A binder for this site on the Paracoccus transcriptional regulatory protein YycF has two kinds of chemistry to satisfy. Nonpolar side chains lie close to acidic residues and exposed backbone groups. Covering nonpolar surface is generally favorable, but a polar group that loses its water needs a new partner.

Target sequence: MLDILMIEDEPNIAEAVRFILSREGWQVALHGDGLGGIEAIRGAKPRLVILDVMLPHRSGTEILAELRGDHDPSLAATPVLMLTARGQAGLEMPQADAVLAKPFANNDLRAMVRRMLV

The binder is a 72-residue minibinder that meets the target with two helices.

Starting design: GERARRRAIAELARELEALIRGNQAFLARDSAVDLGSGSVSPFRRRKILDYKAQFRVFIRELKAELRRVRAL

Co-folded model of the target and the binder:
Amino acid sequence: MLDILMIEDEPNIAEAVRFILSREGWQVALHGDGLGGIEAIRGAKPRLVILDVMLPHRSGTEILAELRGDHDPSLAATPVLMLTARGQAGLEMPQADAVLAKPFANNDLRAMVRRMLV
Amino acid sequence: GERARRRAIAELARELEALIRGNQAFLARDSAVDLGSGSVSPFRRRKILDYKAQFRVFIRELKAELRRVRAL
């Protein structure tokens, strides 16, 4: 069973996050594009999605809206952590369960994910 | 055993080193001309700034972790 699906287009960020979270014992998969993001969520059915707002082709907010509108209510309720730009800290993300602004520290990421996977 | 433990520590150090190098390579790229020109979109500019800021945090923290791993 997959714990975390991360949707992030920058592979060096994605791989660093996978390393940080995998050290906690969580299984992490990566999807590197906004295109196909909702299909990746549907196929993997992760316990948590970490979703970058600024993705090529399809933004994180668009993927989140698609997820929340899914006909499967358990999938639509999947916990989502949005990663936002620095200047967008405190922006309303009403469909997201939590928001973490870049740049974030490793400990803040770990603590947020641990809280959301309870 | 001890051999398996030492192998795991060495693999962890190598993985950390690779992550650090990858993040450093992006910081080393010169994009000042692109950022300073009026042709860089607000989306691209913000994306580049987010990348650089996040890479700096990751490099600092991954180097600290690598130091801890090397001391095992």

Binder helix 1 runs past target E10, N12, E15, F19 and R23. Helix 2 reaches from target D9 and M54, across I13, to the loop around P103 and F104. All structures here are computed, and the effect of each change is inferred from a model's assessment of the interface rather than measured.

Problem: Estimate whether Q54L, in binder helix 2, improves, impairs or maintains binding.

Solution: It is predicted to impair binding severely. Binder Q54 rests against target I13, P103 and F104 and hydrogen bonds to the F104 backbone. With leucine, the binder cannot be placed reliably. Leucine is similar in size but has no amide, which suggests that the hydrogen bond matters.

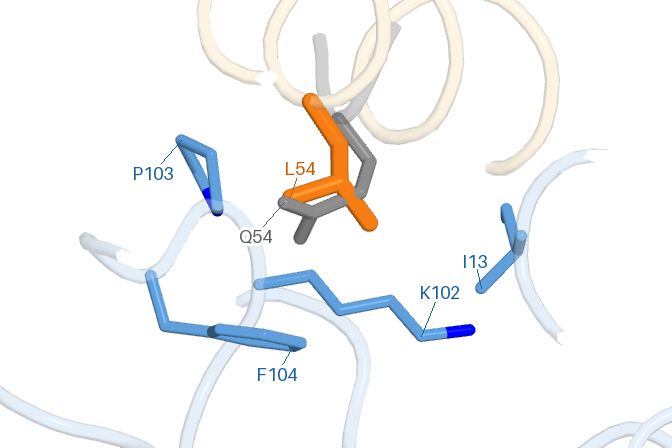
Q54L near target I13, P103 and F104, with the old side chain gray, the new one orange and target residues blue. These views use one predicted model apiece and draw its polar contacts as dashes; a bond that most other predictions lack is treated as absent in the text.

Problem: Is the D50S variant worse at binding than the starting design?

Solution: No, it is predicted to be better, and D50S is carried forward. Both side chains touch target A85 from helix 2, while binder K47 loses its hydrogen bond to the target M54 backbone. These contacts do not explain the gain.

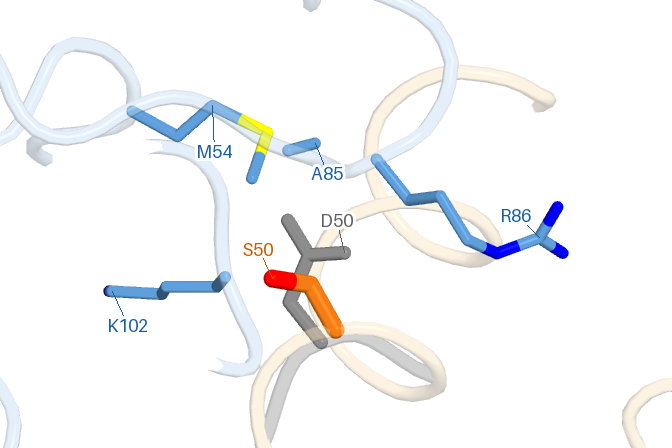
D50S beside target M54, A85, R86 and K102.

Problem: Would E15Q, in helix 1, hurt the binder's grip on the target?

Solution: No, predicted binding holds steady, and the change is not kept. Binder E15 lies against target F19, which glutamine only grazes. The negative charge seems to contribute little here.

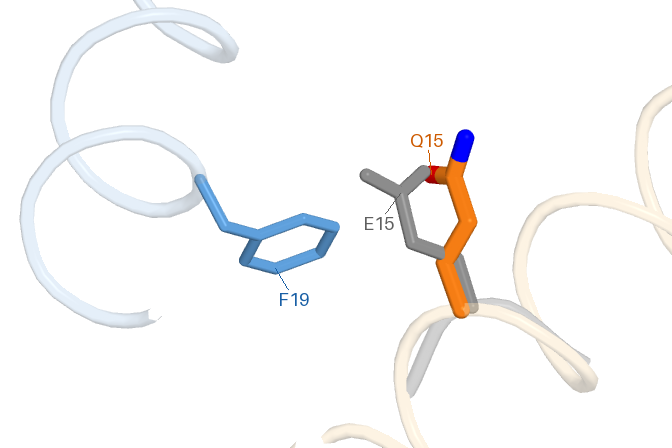
E15Q beside target F19.

Problem: Estimate whether F26Y, in helix 1, improves, impairs or maintains binding.

Solution: It is expected to maintain binding, so F26 stays. Either ring leans on target E10, and the added hydroxyl finds no new partner.

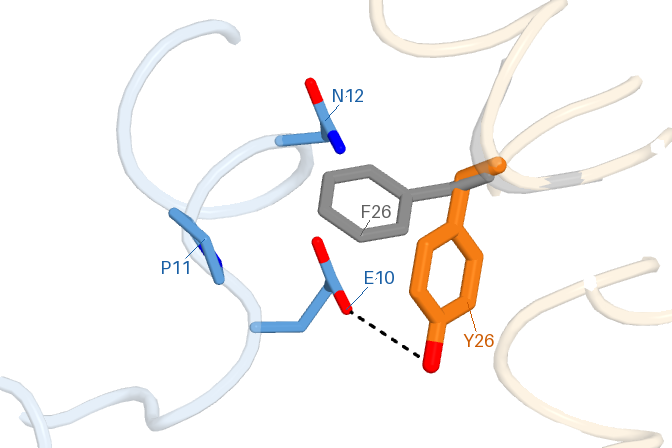
F26Y with target E10, P11 and N12.

Problem: Is the L62I variant worse at binding than the best design so far?

Solution: Yes, it is predicted to be worse. From helix 2, binder L62 reaches target F19, whereas isoleucine keeps no stable contact, although binder L19 picks up target A16. Isoleucine branches closer to the backbone and may be the wrong shape to span the gap.

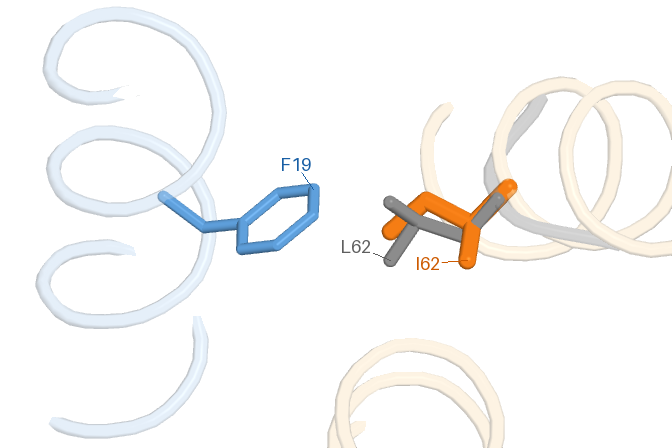
L62I beside target F19.

Problem: Would K47R, in helix 2, hurt the binder's grip?

Solution: No, modelled binding stays about level, and lysine remains. Arginine preserves the salt bridge to target D9 and the contact with M54. It adds a hydrogen bond to the M54 backbone, while binder S50 leaves target A85. Either positive side chain appears to suit this acidic spot.

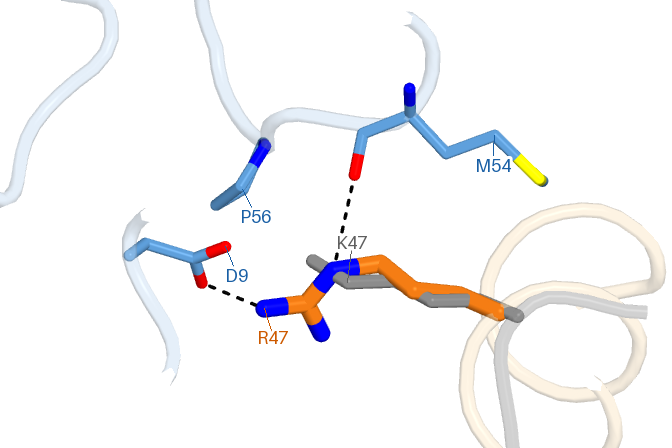
K47R with target D9, M54 and P56.

Problem: Estimate whether G22S/K47Y, one change in each helix, improves, impairs or maintains binding.

Solution: The pair is predicted to impair binding. Binder G22 only brushes target N12, and serine hydrogen bonds to it. Tyrosine at 47 still touches target M54 and bonds to its backbone, but gives up the salt bridge to D9. Losing that charge pair is a plausible cause, though neither change is tested alone.

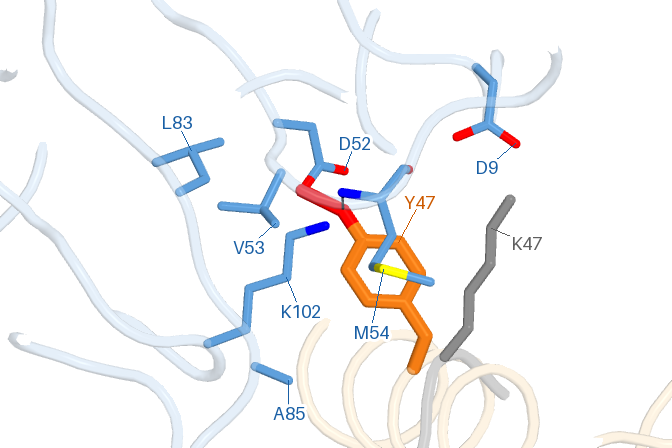
K47Y among target D9, D52, M54, A85 and K102.

Problem: Is the E61W variant, changed in helix 2, worse at binding than the best design so far?

Solution: Yes, computed binding is worse. Binder E61 sits against target A105 and N106, hydrogen bonding to the backbone and side chain of N106. Tryptophan trades those bonds for packing against target F19, I20 and N106. Binder F58 gains target V17, but binder L62 loses F19 and binder R46 loses A85. The added nonpolar contact apparently cannot repay these losses.

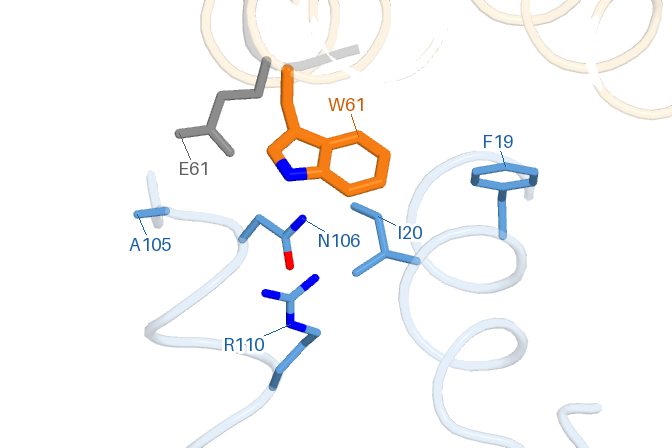
E61W with target F19, I20, A105 and N106.

Problem: Would Y51K/F55L, both in helix 2, hurt the binder's grip?

Solution: No, the pair is predicted to improve it, and both changes are kept. Binder Y51 hydrogen bonds to target E8 and D9. Lysine instead forms a salt bridge with D9 while still lying along target E10 and I13. Leucine at 55 retains target N12 and I13 but lets go of E10, and binder K47 regains its bond to the target M54 backbone. A positive charge among acids may help, but the credit cannot be divided between the changes.

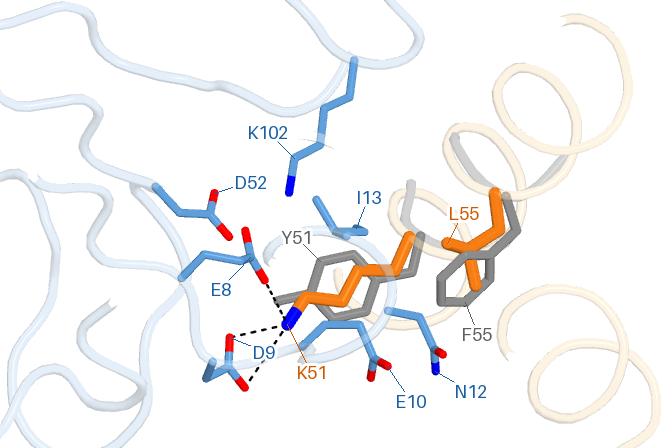
Y51K/F55L with target E8, D9, E10, N12 and I13.

Problem: Estimate whether E61L improves, impairs or maintains binding.

Solution: It is expected to impair binding greatly. Leucine cannot make glutamate's hydrogen bonds to target N106, and no dependable arrangement of the complex emerges. Together with E61W, this suggests that position 61 needs a hydrogen bond acceptor more than nonpolar surface.

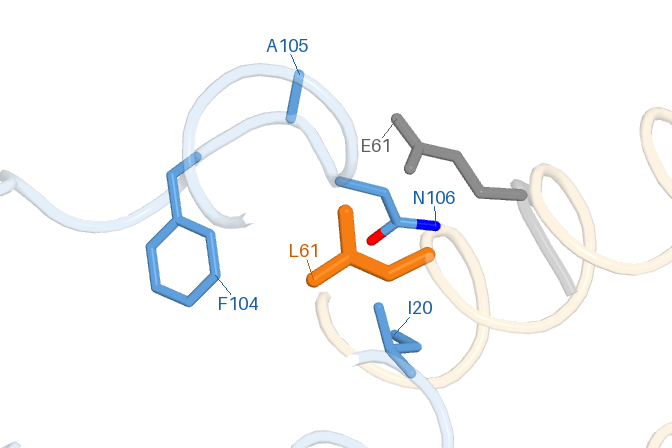
E61L near target I20, F104, A105 and N106.

Problem: Is the L19F variant, changed in helix 1, worse at binding than the best design so far?

Solution: Yes, it is predicted to be far worse. Phenylalanine keeps leucine's contacts with target E15 and F19 and adds A16. Meanwhile, target F19 gains binder E15 as a neighbor and loses binder L12. The larger ring may disturb how the helix sits, though the contacts alone do not explain so large a drop.

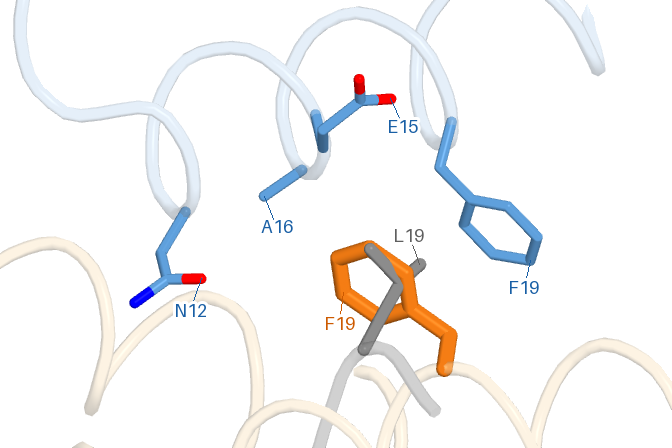
L19F with target N12, E15, A16 and F19.

Problem: Would K47R/E61R hurt the binder's grip?

Solution: Yes, it is predicted to weaken binding sharply. Binder K47 had paired with target D9, and binder E61 with target N106, but now the binder's placement is uncertain. K47R alone made little difference in an earlier design, so suspicion falls on E61R, which reverses the charge and replaces a hydrogen bond acceptor with a donor.

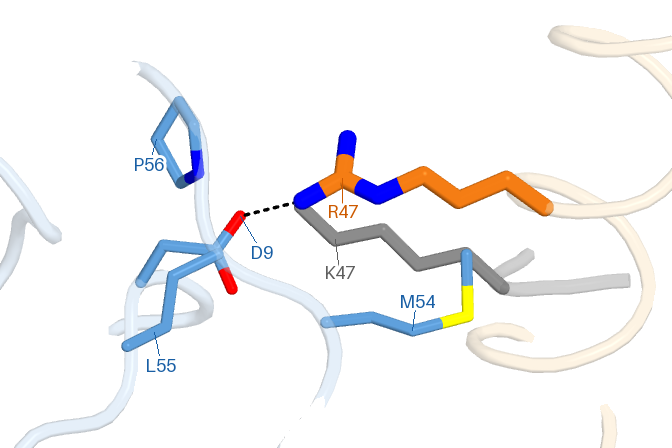
K47R near target D9, M54, L55 and P56.

Problem: Estimate whether K51H improves, impairs or maintains binding.

Solution: It is predicted to maintain binding, and lysine stays. Histidine still touches target E10 and I13 but lacks the salt bridge to D9, while binder E15 gains target F19. That bridge therefore seems dispensable, a reason for caution in attributing the Y51K/F55L gain to charge.

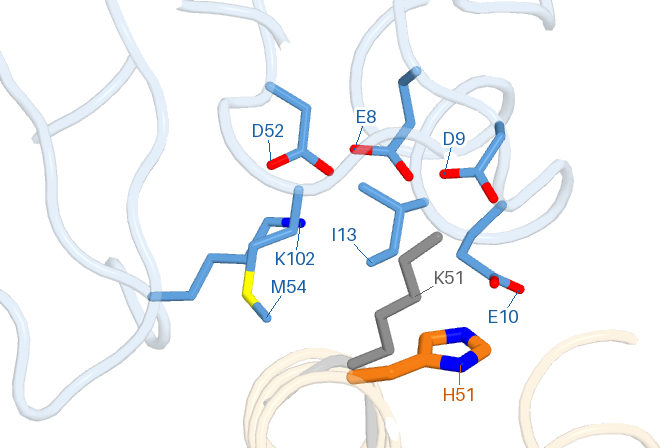
K51H among target E8, D9, E10 and I13.

Problem: Is the L62F variant worse at binding than the best design so far?

Solution: No, modelled binding is better, and L62F is carried forward. Leucine touches only target F19, whereas phenylalanine spreads across A16, F19 and I20. Binder E15 also gains target F19. Read alongside L62I, this suggests that the nonpolar patch rewards a side chain with enough reach to cover it.

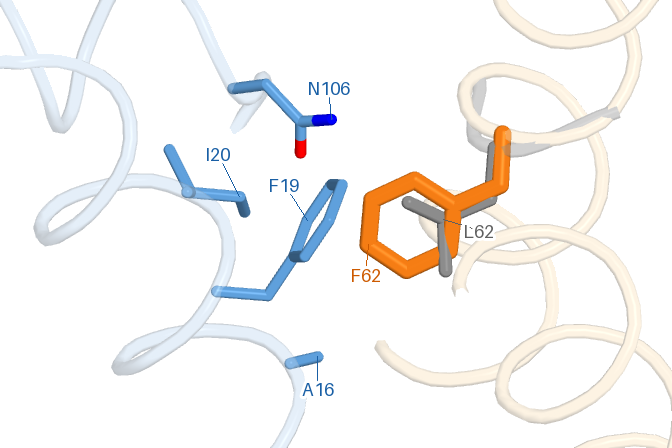
L62F with target A16, F19, I20 and N106.

Problem: Would F26A hurt the binder's grip?

Solution: No, it is expected to improve it, and alanine is kept. In this design binder F26 touches target N12, as does alanine, while binder L55 loses its contact with N12. The ring appears unnecessary, but the contacts leave it unclear why removing it helps.

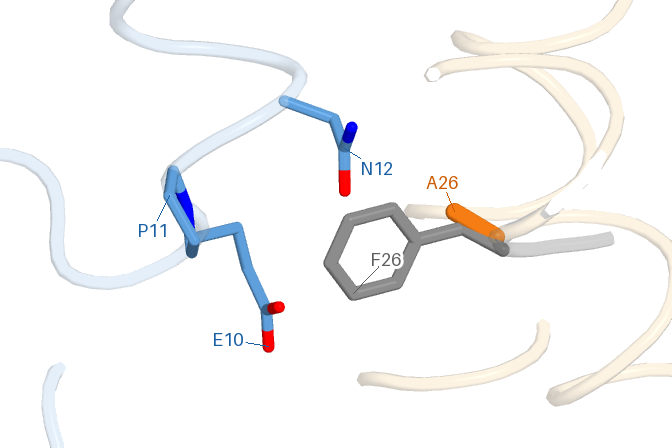
F26A beside target E10, P11 and N12.

Problem: Estimate whether S50D improves, impairs or maintains binding.

Solution: It is predicted to maintain binding, so serine remains. Serine now only skims target A85 and K102. Aspartate settles against A85, and binder A26 loses target N12. Since D50S helped earlier and its reversal is neutral here, the effect may depend on the surrounding sequence.

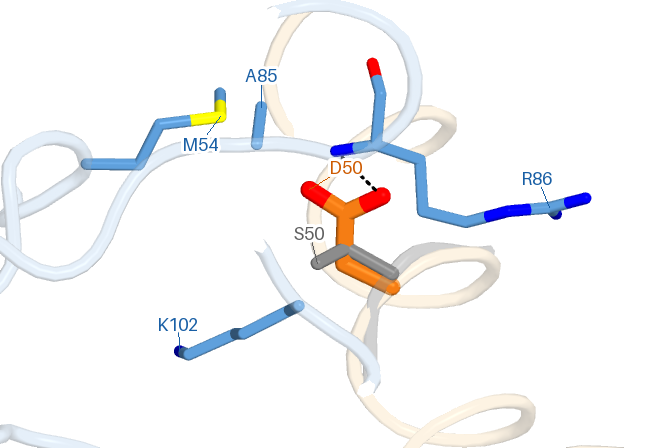
S50D beside target M54, A85, R86 and K102.

The best design overall carries F26A/D50S/Y51K/F55L/L62F. It is predicted to bind far better than the start, with a confidently modelled interface.

Final design: GERARRRAIAELARELEALIRGNQAALARDSAVDLGSGSVSPFRRRKILSKKAQLRVFIREFKAELRRVRAL

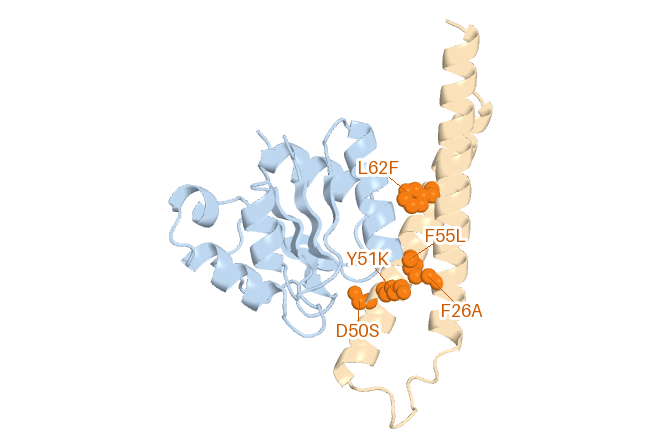
The final complex, with the target pale blue, the binder pale orange and side chains that differ from the start as orange spheres.

The predictions favor a binder with polar anchors around a nonpolar center. Binder Q54 supplies an amide for the target F104 backbone, and binder E61 a carboxylate for target N106. Position 47 suits lysine or arginine facing target D9. Position 51 is more tolerant: its lysine pairs with target E10 in the final model, but histidine did about as well when tried.

In the center, the predictions favor phenylalanine at binder position 62, over target A16, F19 and I20, and leucine at binder position 19. Binder L12 and L16 also cover target F19, and binder F58 covers target I13, A16, I20 and F104, though these three positions were never varied. Alanine is favored at binder position 26, and serine is sufficient at 50.

The predictions argue against leucine at 54, nonpolar or probably positive side chains at 61, isoleucine at 62, phenylalanine at 19 and, less certainly, removing the charge at 47. On this target, extra bulk appears to pay where it reaches nonpolar surface and leaves the existing hydrogen bonds and neighboring packing intact.